# Side-chain swaps in a minibinder against an AMMECR1 domain protein

The target is an AMMECR1 domain-containing protein from Gammaproteobacteria, possibly one domain of it: MNPESLSPPLRATLLGLARATIDHGIRERGLPQVNIEDYPQALRDVRSTFVTLEIDDELRGCIGSLEAREPLVADVVHHAYAAAFDDPRFPPVRLDELPRLHISISVLHPAEALHVHTQDELLHMLRPDIDGLILDYPNHRATFLPTVWKALPDPLRFVRNLKRKAGLTESFWSPELKLSRYTTESFGEP

The starting design is a 64-residue minibinder: MKRKVKLTKEIMLEALRELHKNYGIPYNEEAVKTSGLKAVLDNDYILGMVAIEDKYGVELEEVN

The two are predicted to dock like this:
């Protein structure tokens, strides 16, 4: 039993909201008004998401954040809108594209601090294909999403390249490194 | 013993193609010309570099 996992009806609610947001943006050129109090508590917790749009199994837009700043419902609305209309890789979604979209959402669960003394301890603690990892050191911060494991399945390479992304050398280790891991929950439209 | 190679425009375009090949990330060469590789690839930037490094047995570094 995972107390942080969203039930299927709650997942369907978020997906429906994402689709309604995009439909609204096409018709009204702005964010819909959403009353947070209309939603169950599980959808009002502060979370971050990535909203992914695909057409014909190809990426059409993907916007999200690594830091949780607003209730899950609001975060989905903002990221669905941005994925459809403000992703610089793609033109805004058109009305004729709306029925062709496939929407998926990745919810980032709150990070937990890792208390490790050595890199070897970290490597043994990490769970490939499960853990996202946040590395923080003064003026050096980087995050890998769990999907990065597909490209870097070896934990040593995963950690070394996270350090490199943070602007540190691959061999760097310090007791002042702050490491956190998180998981994601991903679901899409039928 | 890996040879270090400076990141050039041609290597950046190859990284974009490898990123598409390996991870299905769409690429738009015009967007790269306008906004730069890092802006287009954002969180996938390092993975593109790793793909090239693995393919050619080199270590990429940015030009100062």
């Amino acid at each position: 039993m995972n107390p942080e996992s969203l039930s299927p009806p709650l997942r369907a609610t978020l997906l429906g909201l994402a689709r309604a947001t995009i439909d609204h943006g096409i018709r009204e050129r702005g964010l819909p008004q959403v009353n947070i109090e209309d939603y169950p508590q599980a959808l009002r917790d502060v979370r971050s998401t990535f909203v992914t749009l695909e057409i014909d199994d190809e990426l059409r837009g993907c916007i999200g954040s690594l830091e949780a700043r607003e209730p899950l419902v609001a975060d989905v609305v903002h990221h669905a809108y941005a994925a459809a209309f403000d992703d610089p890789r793609f033109p805004p979604v058109r009305l004729d594209e709306l029925p062709r979209l496939h929407i998926s959402i990745s919810v980032l669960h709150p990070a937990e601090a890792l208390h490790v003394h050595t890199q070897d301890e970290l490597l043994h603690m990490l769970r490939p294909d499960i853990d996202g990892l946040i590395l923080d050191y003064p003026n050096h911060r980087a995050t890998f999403l769990p999907t990065v494991w597909k490209a870097l399945p070896d934990p040593l390479r995963f950690v070394r390249n996270l350090k490199r992304k943070a602007g540190l050398t691959e061999s760097f280790w310090s007791p002042e490194l702050k490491l956190s891991r998180y998981t994601t929950e991903s679901f899409g439209e039928p | 013993m890996k040879r270090k190679v400076k990141l050039t425009k041609e290597i950046m375009l190859e990284a974009l193609r490898e990123l598409h090949k390996n991870y299905g990330i769409p690429y738009n060469e015009e967007a790269v010309k306008t906004s730069g590789l890092k802006a287009v690839l954002d969180n996938d930037y390092i993975l593109g570099m790793v793909a090239i490094e693995d393919k050619y047995g080199v270590e990429l570094e940015e030009v100062n």

The target surface considered here includes strand residues E54, L59 and F144, loop residues D57, R89, F90 and L145, and helical residues between T147 and K165. All structures and outcomes below are computed predictions, untested by experiment. Each step is compared with the incumbent, the best design so far.

## Helix 3 and the binder's loops

Step 1 is I46M, and predicted affinity for the target is reduced. Neither the starting design nor this helix 3 variant can be placed reliably on the target, so no contact explains the decline. The swap is dropped.

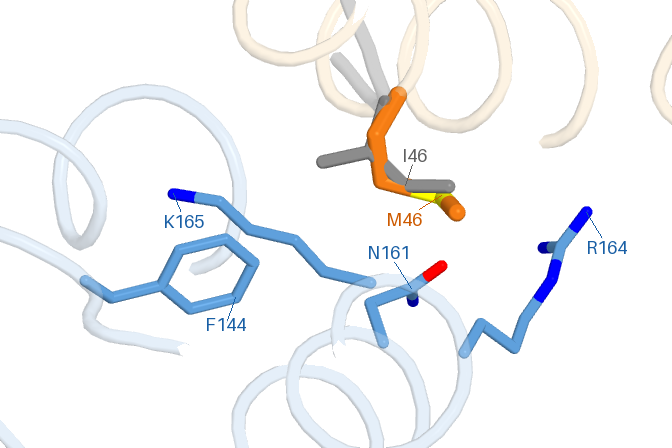
Binder swap I46M, with the old side chain in gray, the new one in orange, and target F144, N161, R164 and K165 in blue. Throughout, dashed lines are the polar contacts of just the one model drawn; the text goes by what most predictions agree on, which may be fewer bonds.

In step 2, D54L is expected to lower affinity. Helix 3 trades a negative charge for a hydrophobic side chain, but the binding mode stays uncertain and offers no explanation. The starting design remains the incumbent.

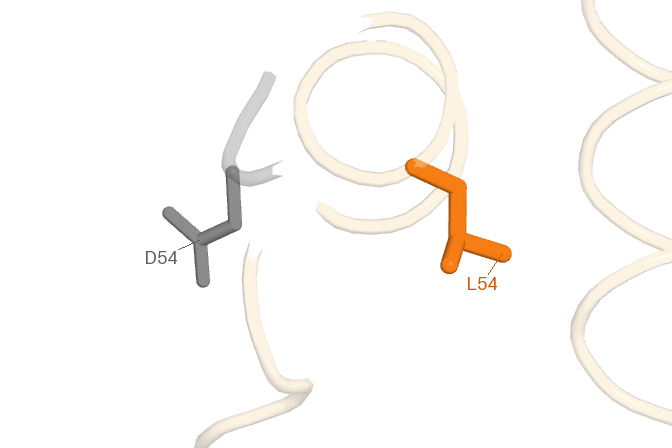
Binder swap D54L, with no target residue near enough to draw.

In step 3, predicted binding after P26L+L41W improves greatly. The binder now takes a defined position, with its L26 against target E54 and L59 and its W41 against target F50 and L145. Both loop swaps offer nonpolar surface, and removing proline may also let the backbone adapt to the target strand. Their contributions cannot be separated, and both are carried forward.

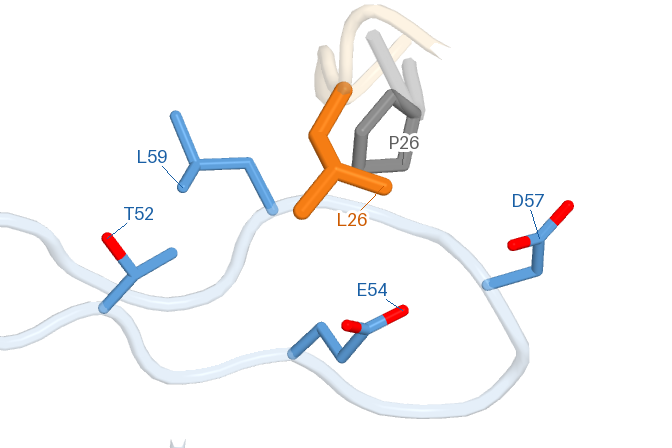
Binder swap P26L beside target T52, E54, D57 and L59.

Step 4 is W41P, and modelled affinity improves. The tryptophan's packing against target F50 and L145 gives way to a proline that only grazes target L59 and R89. The large ring is evidently dispensable, and proline may help by holding the loop in a suitable shape. P41 joins the incumbent.

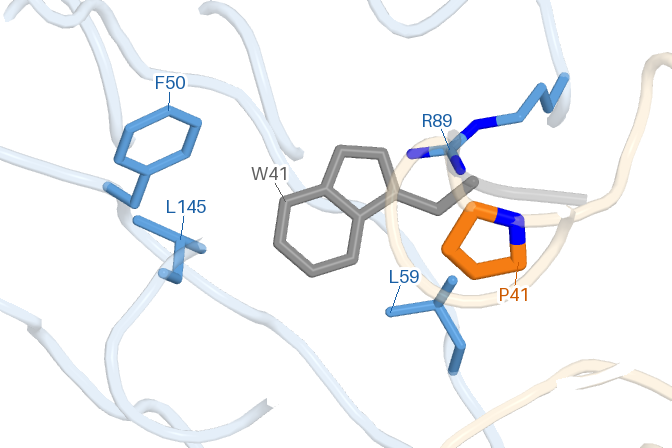
Binder swap W41P with target F50, L59, R89 and L145.

## Polar contacts and the target strand

In step 5, N43G+L60D is expected to lower affinity sharply. In the incumbent, binder N43 rests on target V148 and hydrogen bonds to target K165, while binder L60, in strand 2, brushes target R164. The variant has no dependable placement. Glycine may loosen the loop, or aspartate may unsettle the strand, and the pair is discarded.

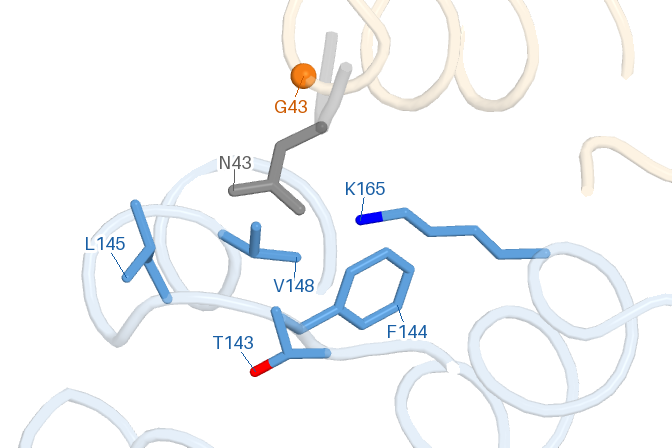
Binder swap N43G with target F144, L145, V148 and K165.

In step 6, computed binding after K38A+D54A deteriorates severely. Binder K38 has only a glancing contact with target R89, whereas binder D54 forms a salt bridge with target R157. With two alanines, the binding mode becomes uncertain. Loss of the salt bridge is a plausible cause, though it is not isolated here. Neither swap is kept.

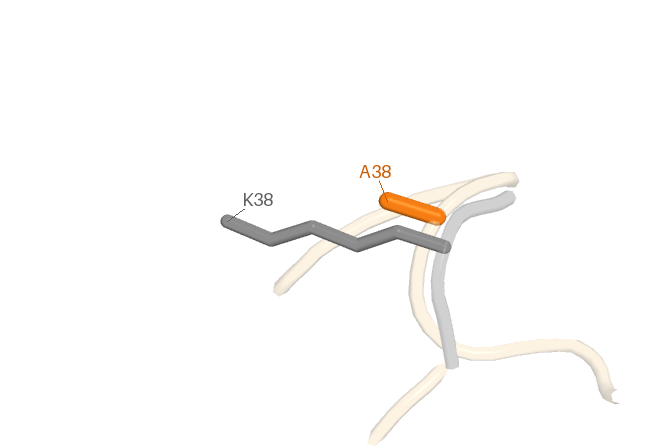
Binder swap K38A, with no target residue within drawing range.

Step 7 is Y27F, and predicted affinity is reduced. Both residues make the same backbone-to-backbone hydrogen bond with target L59, so the contacts do not show why removing the hydroxyl matters. The incumbent retains Y27.

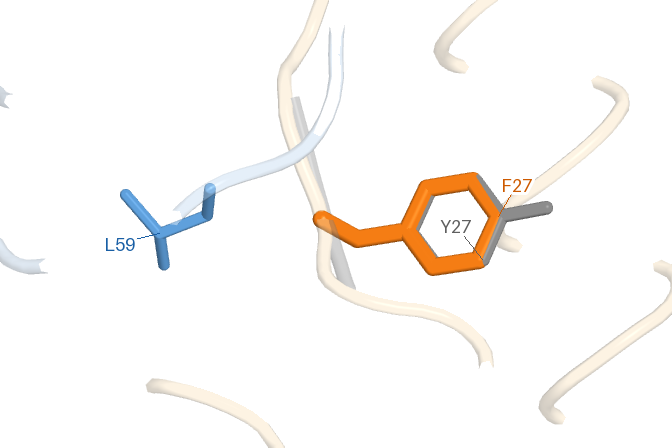
Binder swap Y27F next to target L59.

## The surfaces around target F144 and R89

In step 8, I46M, now made on the incumbent, is expected to leave affinity about the same. Binder I46 lies against target F144 and R164, and the longer methionine also reaches target N161 and K165. Binder V50 gains contact with target N161. Binder N43 gains packing and a backbone hydrogen bond at target L145, but loses its contacts with target V148 and K165. These changes may cancel, and the swap is not adopted.

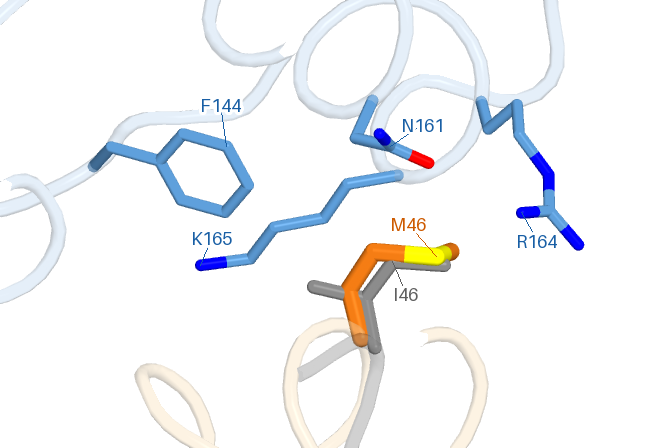
Binder swap I46M among target F144, N161, R164 and K165.

In step 9, modelled binding after S35K improves. The serine in binder helix 2 makes no lasting target contact, while lysine lies against target R89. Both side chains are positive, so the benefit probably comes from packing of their hydrocarbon segments, or from lysine's greater tendency to form a helix. K35 is carried forward.

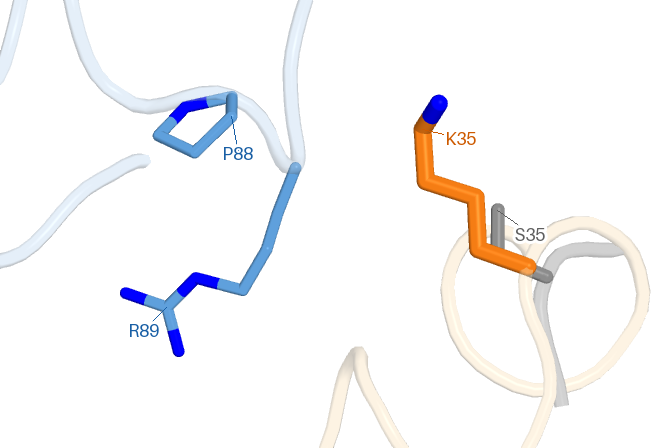
Binder swap S35K with target P88 and R89.

Step 10 is I46W+L60I, and predicted affinity is reduced. Binder W46 keeps the contacts with target F144 and R164 and adds K165, while binder position 60 still only skims target R164. Binder D42 gains a salt bridge to target K165. Binder Y23 and N43 gain hydrogen bonds to the target backbone, but Y23 leaves target A151, and N43 leaves target V148 and K165. The bulky ring may shift its neighbors unfavorably, although either swap could be responsible. The incumbent stands.

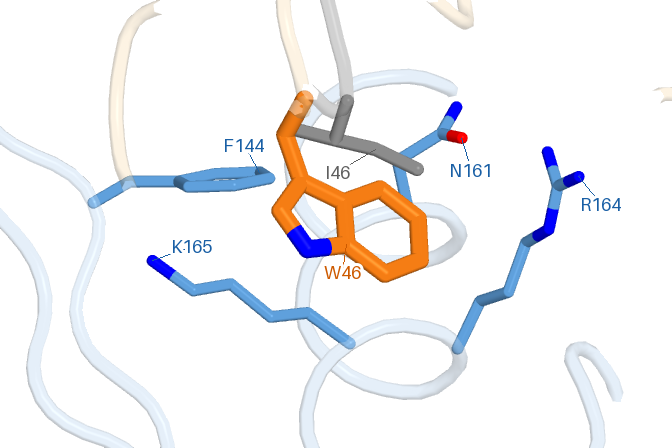
Binder swap I46W with target F144, N161, R164 and K165.

In step 11, P41Y+D42N is expected to lower affinity substantially. Binder P41 lightly touches target R89, and tyrosine adds only faint contacts with target F50 and L145. Binder N42 packs more fully against target K165 than D42 does, but lacks the complementary charge. Binder H20 also loses its hydrogen bond to target D57. Lost loop rigidity, lost charge or both may account for the result, and the pair is dropped.

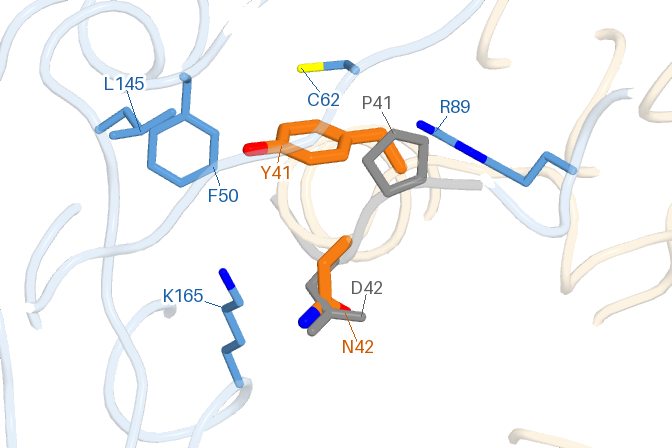
Binder swaps P41Y+D42N with target F50, R89, L145 and K165.

In step 12, computed binding after I25F+I46M improves. Binder I25 has no persistent target contact, whereas the larger F25 reaches target T147 and K150. Binder M46 adds target K165 to the contacts with F144 and R164. Binder D42 gains a salt bridge with target K165, and binder N43 a hydrogen bond to the backbone of target L145. The neutral result for I46M in step 8 points toward F25, but the background has changed and the swaps may cooperate. Both enter the incumbent.

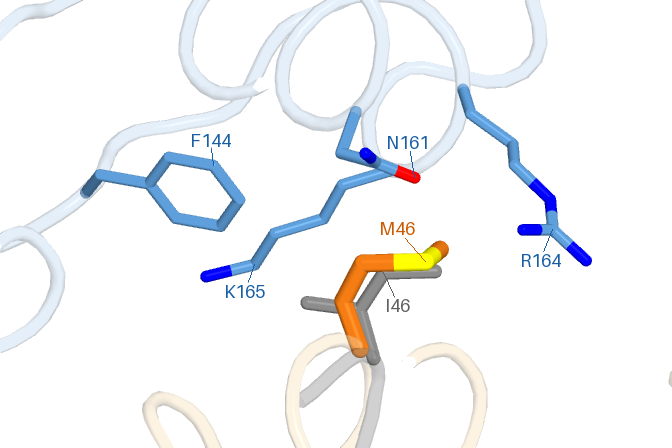
Binder swap I46M facing target F144, N161, R164 and K165.

## The loop beside target L59 and outlying positions

Step 13 is N28S+A39Y, and modelled affinity is greatly reduced. Binder N28 hydrogen bonds to the backbone of target L59 and packs against target L59 and F90. The shorter serine keeps only the F90 contact. Binder Y39 adds target P88 to alanine's contact with R89, while binder D42 loses its salt bridge and binder N43 its packing against target L145. The missing hydrogen bond and crowding by tyrosine are both possible causes. Neither swap is retained.

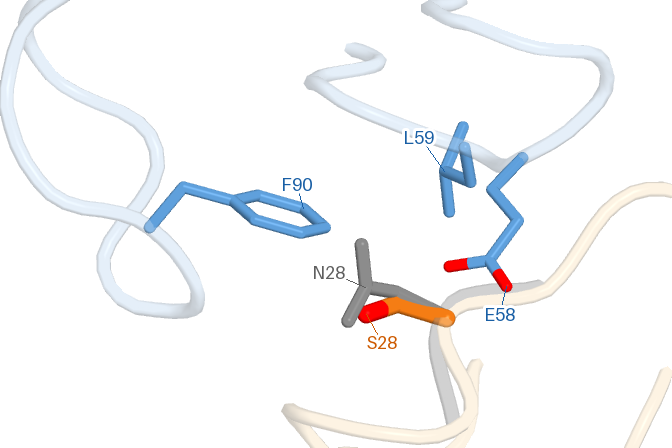
Binder swap N28S with target E58, L59 and F90.

In step 14, G57N is expected to leave affinity essentially intact. Neither residue at this binder loop position contacts the target consistently, which fits the neutral result. The incumbent keeps G57.

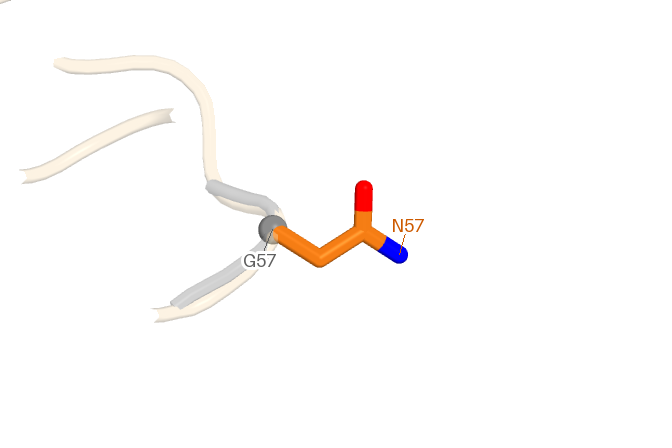
Binder swap G57N, with no target residue close enough to show.

In step 15, predicted binding after N28D deteriorates severely. The incumbent's contacts with target L59 and F90 give way to an uncertain binding mode. Aspartate is nearly the size of asparagine but lacks its hydrogen-bond donor, and it brings a negative charge near target E58. The position therefore appears to depend on the neutral amide, consistent with step 13. N28 stays.

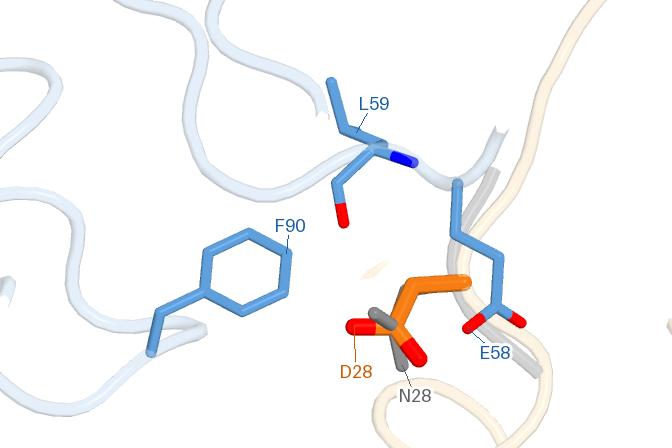
Binder swap N28D beside target E58, L59 and F90.

Step 16 is L26H+D54W, and computed affinity is sharply reduced. The swaps put a polar ring where binder L26 meets target E54 and L59, and remove the charge that pairs with target R157. Either could explain why the binder is no longer placed reliably. Both are discarded.

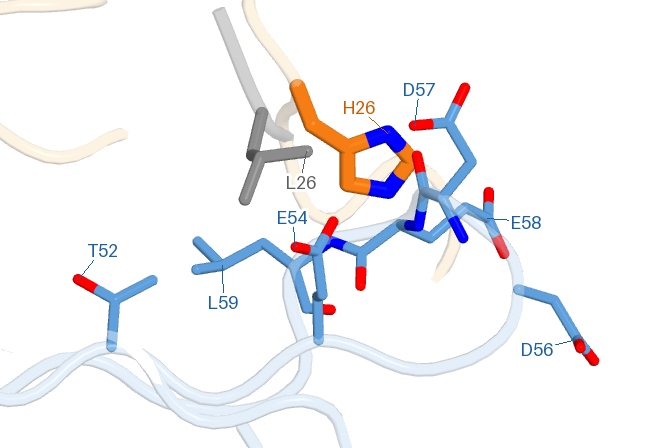
Binder swap L26H with target T52, E54, D57 and L59.

## In and between binder helices 2 and 3

In step 17, M46W is expected to lower affinity. Tryptophan keeps methionine's contacts with target R164 and K165 but loses target F144, which binder N43 now touches. Together with step 10, this suggests that an aliphatic chain fits here better than a broad, rigid ring. M46 remains.

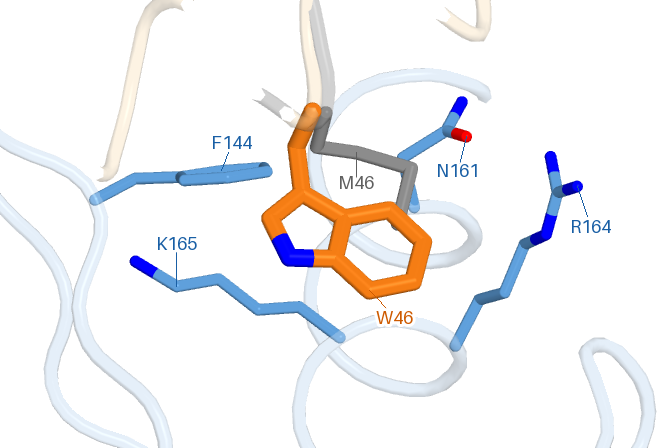
Binder swap M46W among target F144, N161, R164 and K165.

In step 18, modelled binding after V32I+D44A improves. Neither position has a stable target contact before or after. Binder P41 now packs against target L59, while binder N43 loses its packing and hydrogen bond at target L145. The contacts give no clear explanation, though an indirect effect on the binder's shape is possible. Both swaps are kept.

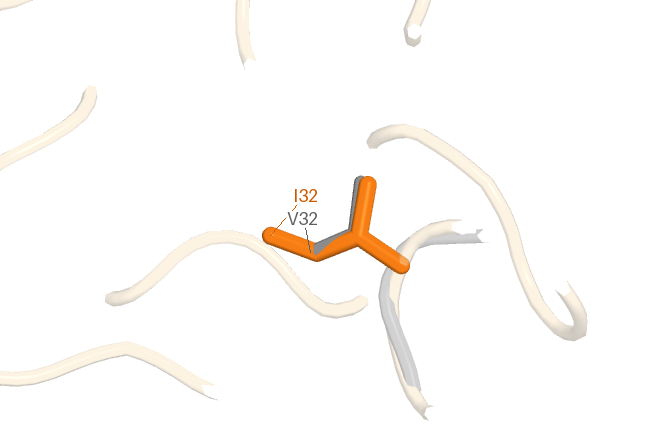
Binder swap V32I, with no target residue near enough to appear.

## The whole interface

The best design carries I25F+P26L+V32I+S35K+L41P+D44A+I46M. It has a confidently modelled interface and is predicted to bind far better than the starting design.

Its sequence is: MKRKVKLTKEIMLEALRELHKNYGFLYNEEAIKTKGLKAVPDNAYMLGMVAIEDKYGVELEEVN

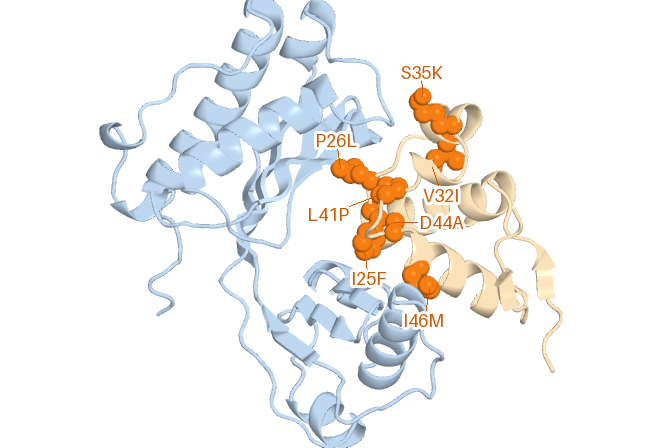
The final complex, with the target in pale blue, the binder in pale orange, and side chains that differ from the start as orange spheres.

The predictions favor a binder loop laid along the target strand at L59. This loop uses nonpolar L26, a backbone hydrogen bond from Y27 and the neutral amide of N28, with aromatic F25 reaching target T147. Binder H20 hydrogen bonds to target D57, and binder Y23 covers target K150 and A151. Target R89 and F90 are met by the binder's long K35 and small A31 and A39. At binder position 41, proline is preferred to tryptophan.

On helix 3, the favored design places aliphatic M46 against target F144 and nearby helical residues, L47 against target V148, A151 and L152, and V50 against target N161. Around them, acidic binder residues D42, E53 and D54 pair with target K165, R164 and R157, respectively.

Single swaps argue against aspartate at binder position 28, phenylalanine at 27, tryptophan at 46 and leucine at 54. Paired swaps suggest, less certainly, that it is best to avoid neutralizing the binder's D42 or D54, making position 26 polar, putting glycine at 43, or placing tyrosine at 39 or 41.